Tuning a nanobody against a DUF6922 protein, swap by swap

The target was a DUF6922 domain-containing protein from Bacteroidota, and the sequence used may be just one domain of it.

Target sequence: MNTPKPHITDLSSHIFWDTDINSLDFESDAKLITHRVLEYGVLSDWQLIKKFYGLPKIKEIAVSLRTLDDVTLAFLCTIFHLQKTDFRCYRLRQSTGNSWTY

Starting nanobody: QVQLQESGGGLVQAGGSLRLSCAASGTGFSIYLMGWYRQAPGKEREFVAAIWEDGFAFYADSVKGRFTISRDNAKNTVYLQMNSLKPEDTAVYYCAVTVLSYRTDERYRYWGQGTQVTVSS

Backbone model:
Amino acid sequence: MNTPKPHITDLSSHIFWDTDINSLDFESDAKLITHRVLEYGVLSDWQLIKKFYGLPKIKEIAVSLRTLDDVTLAFLCTIFHLQKTDFRCYRLRQSTGNSWTY
Amino acid sequence: QVQLQESGGGLVQAGGSLRLSCAASGTGFSIYLMGWYRQAPGKEREFVAAIWEDGFAFYADSVKGRFTISRDNAKNTVYLQMNSLKPEDTAVYYCAVTVLSYRTDERYRYWGQGTQVTVSS
Repeated sequence: MNTPKPHITDLSSHIFWDTDINSLDFESDAKLITHRVLEYGVLSDWQLIKKFYGLPKIKEIAVSLRTLDDVTLAFLCTIFHLQKTDFRCYRLRQSTGNSWTY
Repeated sequence: QVQLQESGGGLVQAGGSLRLSCAASGTGFSIYLMGWYRQAPGKEREFVAAIWEDGFAFYADSVKGRFTISRDNAKNTVYLQMNSLKPEDTAVYYCAVTVLSYRTDERYRYWGQGTQVTVSS
């Protein structure tokens, strides 16, 4: 036994304000968990999902997200060596302009 | 609560350099992200640079290679070295820190009052 499998309660509780954290599954809820950690988590939350999911899975999820804050986007571009145009959230932002359409 | 004290702004000719500082003080929190944002007249506030508590730094594309962010965790102070300044860098620069309150376990971002940087052509 080297490192125990992380539990959902090992993540900061403040990022799941609208969900019963005990109803979440690390595997099946990976997209939600990753989005919340990226937008609202602290460094230890990031390190935990990086260890458990791995960078390739996080990259796949991150580029598919509809919304990311500018600082989060800059961080992800840096660590994955990507451009803003590689992200769905940035392309959606460019295509909608000042439109109210989602 | 967190108090932020910014310094280092001013007027400089294109090609010149400025160094911004921002010291965070207060108790009851840990600071995990420190950074700089800027807002030019008629534009929205935009991200410039940020640095994690472990020293990992990242930048907006428009400033990469010209600006360097650093922090001194013992002093809770973040610095922005701005080199090769351009008129397009003219803006109010805001220090921002992201903390986690020990008491509420909640994440907060605090903003400085801003410091004017003006780059003349």

The site was mostly helical. It offered a largely hydrophobic stretch at Val71, Ala74, Phe75, Thr78 and Ile79, a second patch at Val42 and Leu43, and a more polar region around His14, Glu39 and Tyr40. Residues are numbered sequentially along each chain, not by an antibody scheme. Every structure and outcome here came from computation, with nothing measured at the bench.

The starting nanobody, which was the first lead, covered the hydrophobic surfaces with Tyr32 in CDR1, framework Phe47, and Trp52, Asp54, Phe56 and Phe58 in CDR2. From CDR3, Leu100 and Arg107 reached the polar region. Each mutant was built on the current lead, the best design up to then, and all swaps were in the nanobody.

The first mutant, F58M, scored far below the current lead. Phe58 had rested against the target's Val71, Ala74, Phe75 and Thr78, and with methionine the nanobody could not be placed confidently. A flexible chain was probably a poor substitute for a broad, flat ring.

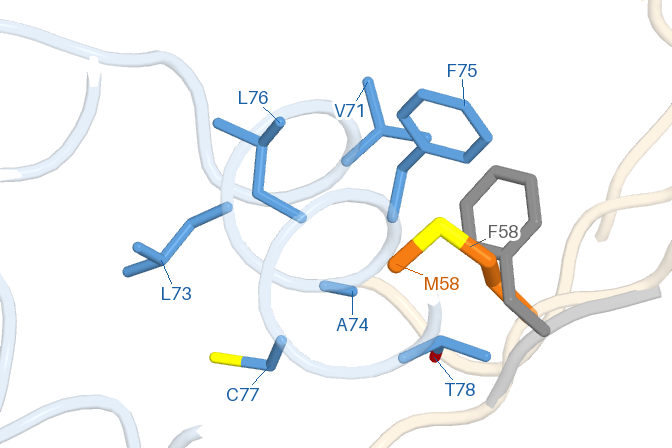
F58M overlaid on the earlier pose near the target's Val71, Ala74, Phe75 and Thr78, with the old side chain gray, the new one orange and target residues blue. In every panel, a dashed line is a polar contact in that particular model; the text counts only contacts that most of the models share.

Y59W, next door in CDR2, scored below the lead. Tyr59 had only grazed the target's Thr78, and the mutant had no reliable pose. So faint a contact did not explain the drop.

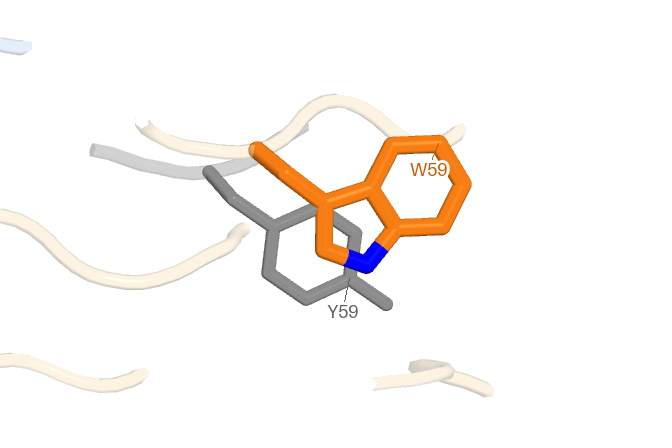
Y59W, with no target residue close enough to draw.

The CDR3 pair L100P/D105N scored above the lead. Leu100 had leaned on the target's His14, whereas proline made no lasting contact. Asp105 had brushed Ser13 and His14, while the uncharged asparagine settled against Trp17, and the nanobody's Arg107 stopped packing on Tyr40. Proline may have stiffened the loop usefully, but the credit could not be divided. Both swaps were carried forward.

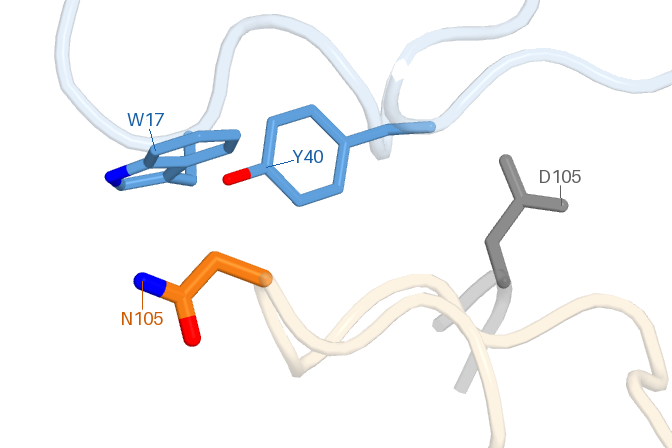
D105N beside the target's Trp17 and Tyr40, with the old binder overlaid on the new pose.

F58I/R107N scored far below this new lead, with no dependable pose. Isoleucine removed the ring from the hydrophobic stretch. Asparagine replaced a long, positive arginine that had lain against the target's Glu39 and Val71 and hydrogen-bonded to the backbone of Leu38 and Glu39. Either loss could have been responsible.

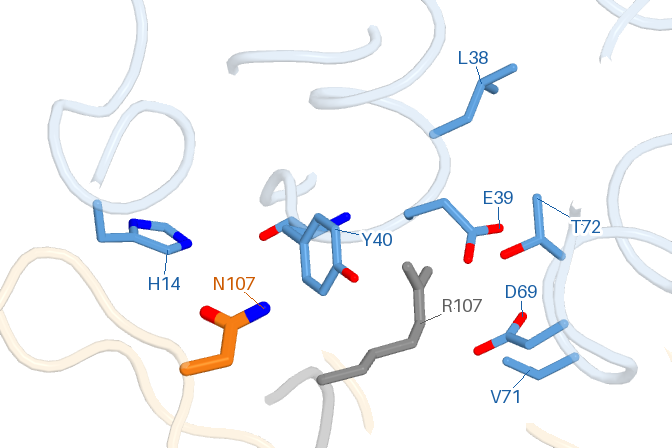
R107N overlaid on the earlier pose near the target's Leu38, Glu39, Asp69 and Val71.

D54R/Y108G also scored far below the lead. Asp54 had sat against the target's Leu43, and Tyr108 in CDR3 had skimmed Val71. The mutant's placement was uncertain, leaving open whether the bulky, reversed charge or the flexible glycine was the trouble.

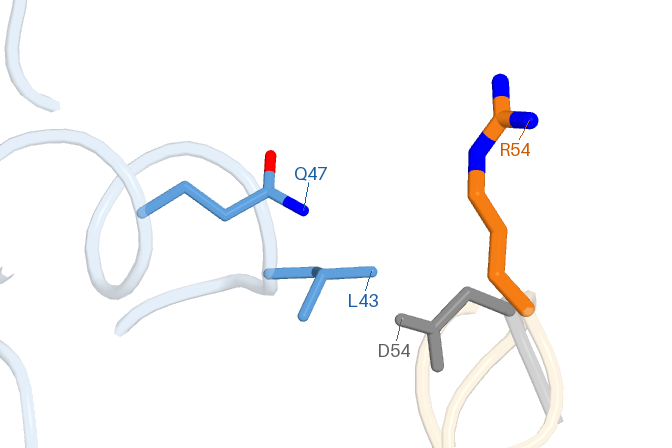
D54R overlaid on the earlier pose near the target's Leu43 and Gln47.

A57D/Y108D came out about level with the lead. Ala57 in CDR2 and Tyr108 had been marginal neighbors of the target's Thr78 and Val71, and neither aspartate held a contact. The nanobody's Arg109 gained a salt bridge to Asp69 and Arg107 regained Tyr40, to no net benefit. The swaps were not kept.

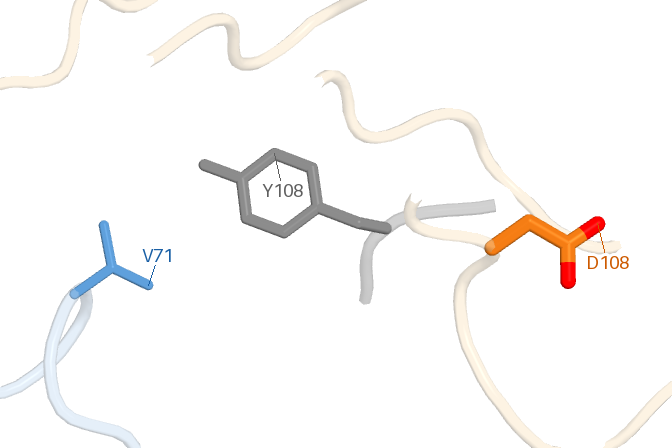
Y108D near the target's Val71.

F58W scored above the lead and replaced it. Tryptophan covered the same Val71, Ala74, Phe75 and Thr78 on the target and added a hydrogen bond to the Val71 backbone. Its indole offers both a wide face and an NH donor, which likely suited this surface better than phenylalanine or methionine.

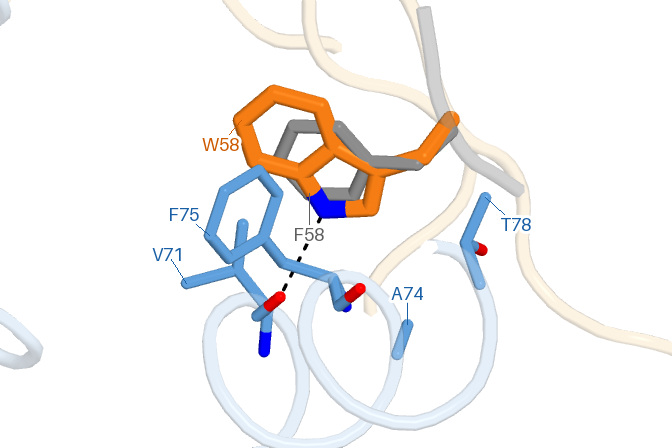
F58W with the target's Val71, Ala74, Phe75 and Thr78.

N105Y/R107F scored far below the current lead. In that lead, Arg107 formed salt bridges with the target's Glu39 and Asp69 and hydrogen bonds to Thr72 and the backbone of Leu38 and Glu39. Phenylalanine, with no charge or side-chain donor, kept none of this. Tyr105 only brushed Trp17 and Tyr40, and the nanobody's Arg103 lost its hold on Trp17, although Arg109 reached Asp69. Losing the polar network seemed the likeliest cause, but neither swap was tested alone.

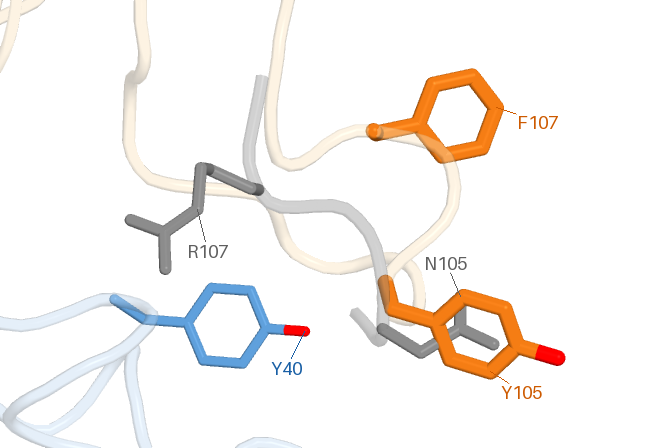
N105Y/R107F near the target's Tyr40, with the old binder overlaid on the new pose.

Y32S/R107K scored above the lead. Serine kept tyrosine's contact with the target's Val42 and added a hydrogen bond to the Leu43 backbone. Lysine gave up arginine's Glu39 salt bridge and Leu38 hydrogen bond, but retained the Asp69 salt bridge, the packing on Val71 and the hydrogen bonds to Thr72 and the Glu39 backbone. A long, positive side chain apparently still suited this acidic spot. The pair went forward together, their separate contributions unknown.

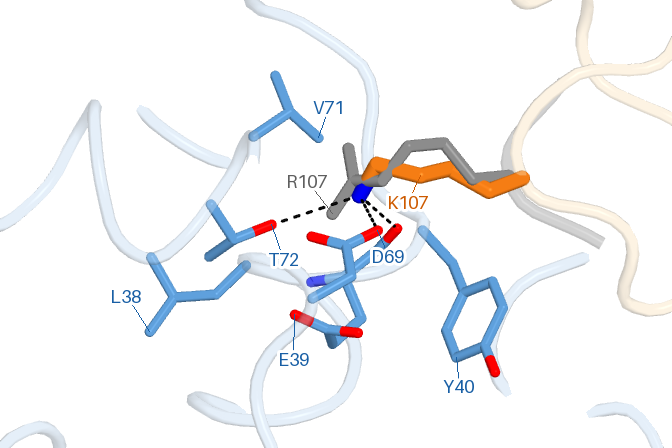
R107K among the target's Leu38, Glu39, Asp69, Val71 and Thr72.

S101L, in CDR3, scored about the same as the new lead and was set aside. Serine had just reached the target's His14, and leucine found no steady partner. A new hydrogen bond from the nanobody's Arg103 to the Ser13 backbone made no evident difference.

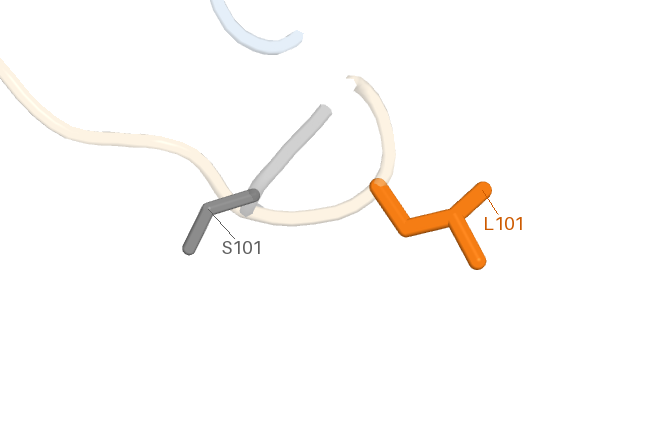
S101L, with no target residue in drawing range.

With A50V, the design scored far below the lead and lacked a trustworthy pose. Ala50 in CDR2 had hardly touched the target's Val71, but the nanobody's Phe47 and Trp58 both packed on that valine. A branched side chain may have crowded this meeting point.

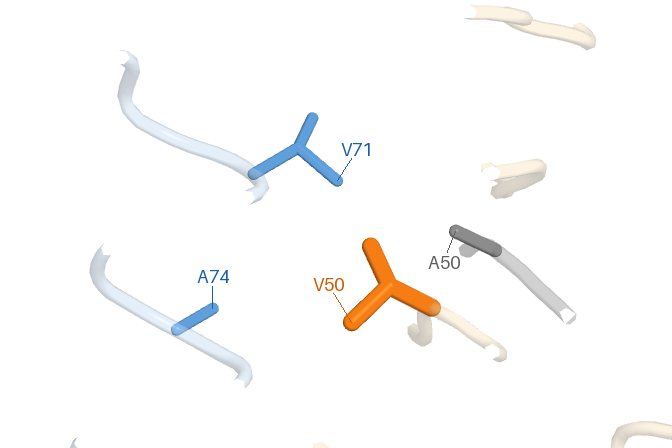
A50V near the target's Val71 and Ala74.

S101A left the score roughly unchanged. The faint touch on the target's His14 disappeared, suggesting that the serine hydroxyl contributed little.

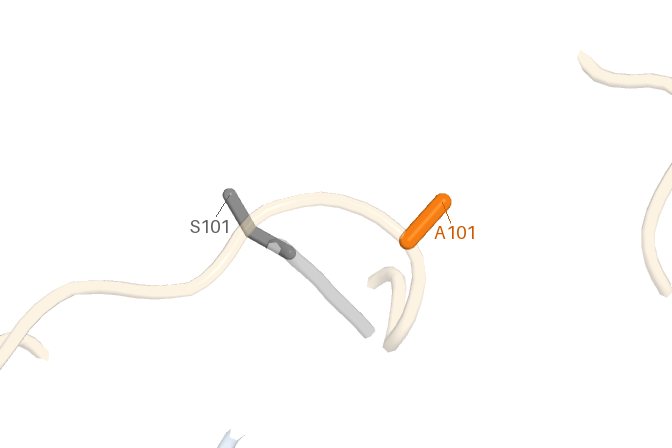
S101A, with no target residue near enough to show.

P100L/Y108V scored far below the lead. Pro100 by now rested on the target's Val42, and leucine touched both Val42 and His14, while Val108 made no steady contact. The nanobody's Leu33 gained Val71 and Arg109 paired with Asp69, but Lys107 lost Val71 and Thr72, and Phe56 lost Thr78. The new contacts apparently did not make up for the disturbed ones.

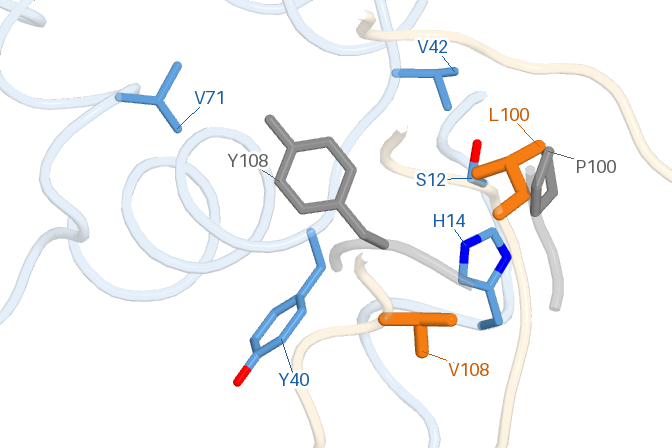
P100L/Y108V with the target's His14, Tyr40, Val42 and Val71.

D54T/S101K scored below the lead. Threonine still met the target's Leu43, and lysine grazed His14 as serine had. The nanobody's Phe56 slipped off Thr78, but the contacts otherwise offered little explanation.

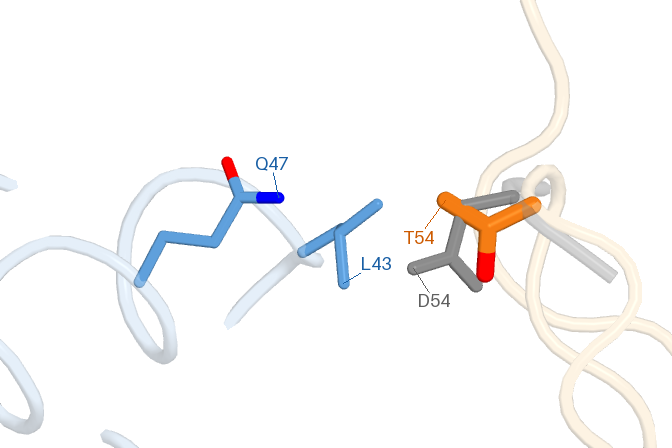
D54T beside the target's Leu43 and Gln47.

S101D scored on a par with the lead. Like leucine and alanine, aspartate had no lasting contact with the target, so this position seemed to tolerate quite different chemistry.

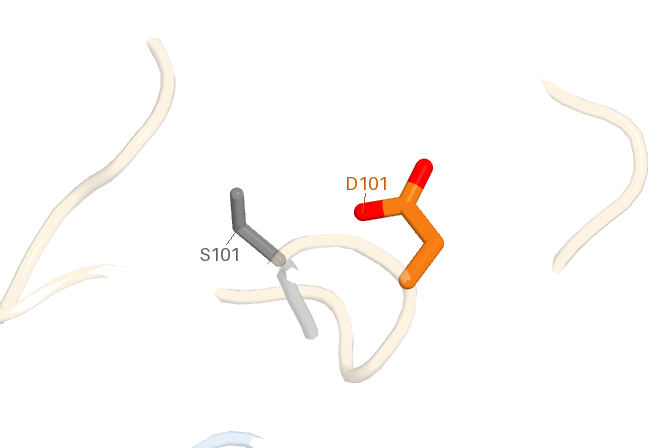
S101D, with no target residue close enough to appear.

Y102S/N105V likewise scored about even and was not adopted. The CDR3 residue Tyr102 lost its light touch on the target's Ser13 and His14, position 105 let go of Trp17, and Phe56 left Thr78. None of these contacts appeared essential.

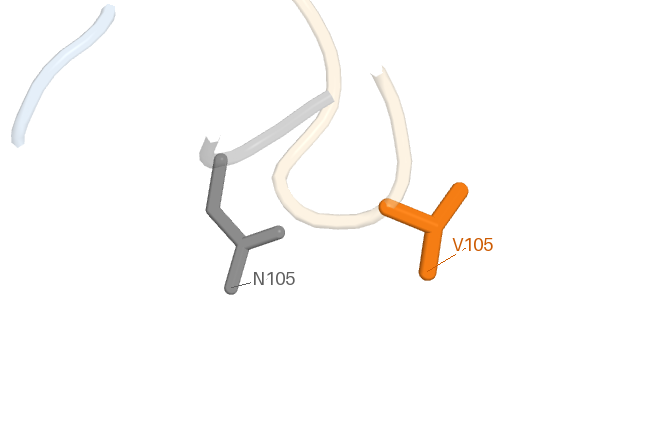
N105V with the old binder overlaid on the new pose and no target residue in range.

Y59E scored far below the lead. Tyrosine had only skimmed the target's Ala74, and glutamate made no steady contact, so the interface did not account for the result. Since tryptophan had also done worse here, Tyr59 may have helped support the nanobody's own structure around position 58.

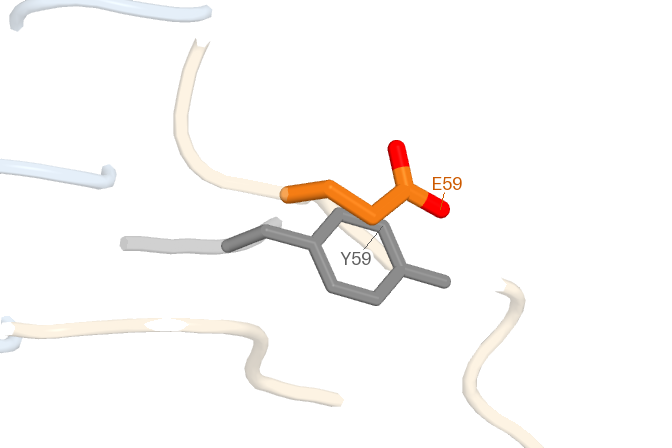
Y59E, with no target residue near enough to draw.

P100T, on its own, scored far below the lead. Threonine touched the target's His14 instead of Val42, while the nanobody's Lys107 stopped packing on Asp69 and Val71 and Phe56 lost Thr78. These knock-on losses suggested that proline's rigid backbone held CDR3 in a useful shape.

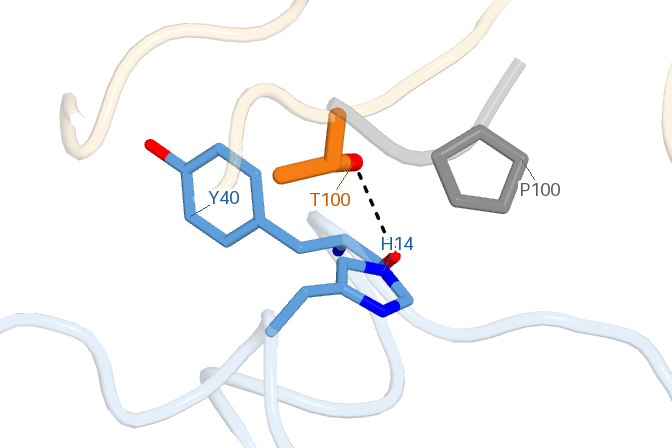
P100T near the target's His14 and Tyr40, with the old binder overlaid on the new pose.

P100V/Y108L scored far below the lead too, and the pose shifted. Val100 scarcely reached the target's Val42, and Leu108 lost tyrosine's light contact with Val71. Ser32 lost its hydrogen bond to Leu43, Asn105 left Trp17, and Lys107 no longer packed on Asp69. This again fit a shaping role for proline, though the second swap may have contributed.

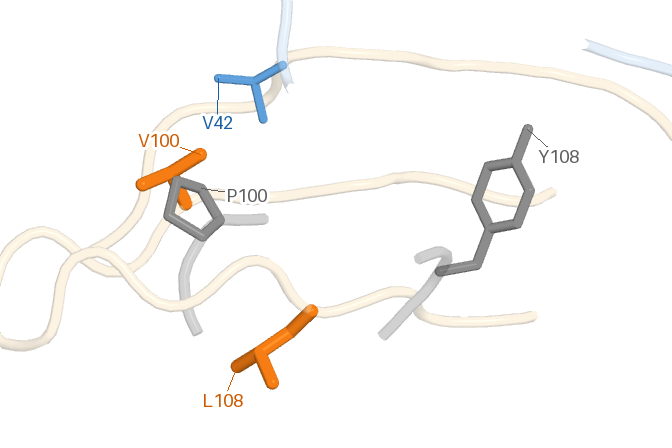
P100V/Y108L near the target's Val42, with the old binder overlaid on the new pose.

The best design overall carried Y32S/F58W/L100P/D105N/R107K. It scored far above the starting nanobody, and its interface was predicted with confidence.

Final nanobody: QVQLQESGGGLVQAGGSLRLSCAASGTGFSISLMGWYRQAPGKEREFVAAIWEDGFAWYADSVKGRFTISRDNAKNTVYLQMNSLKPEDTAVYYCAVTVPSYRTNEKYRYWGQGTQVTVSS

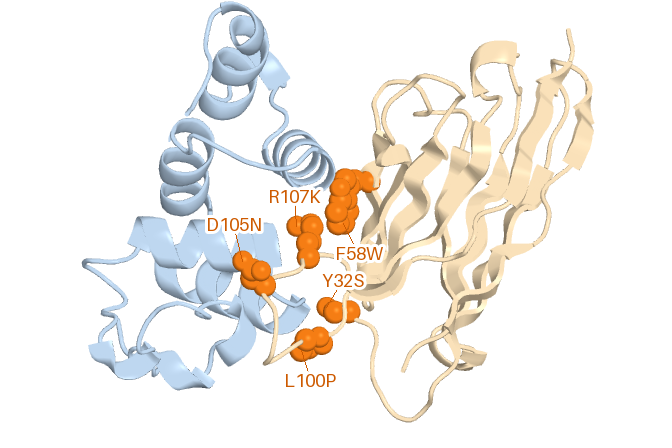
The whole final complex, with the target pale blue, the nanobody pale orange and the changed side chains as orange spheres.

The predictions favored an aromatic cover for the target's hydrophobic surfaces. Tryptophan did best at nanobody position 58, flanked by Phe47 and Phe56 along the stretch from Val71 to Ile79, while Trp52, Asp54 and Ser32 met the patch at Val42 and Leu43. They also favored proline at 100 and a long, positive side chain at 107 facing the target's Glu39 and Asp69, although 107 was only ever changed alongside another position.

Positions 101, 102 and 105 looked more forgiving. The changes to avoid, by these predictions, were a nonaromatic residue at 58, added bulk at 50, replacing Tyr59 or Pro100 and, less certainly, replacing Asp54 or removing the charge at 107.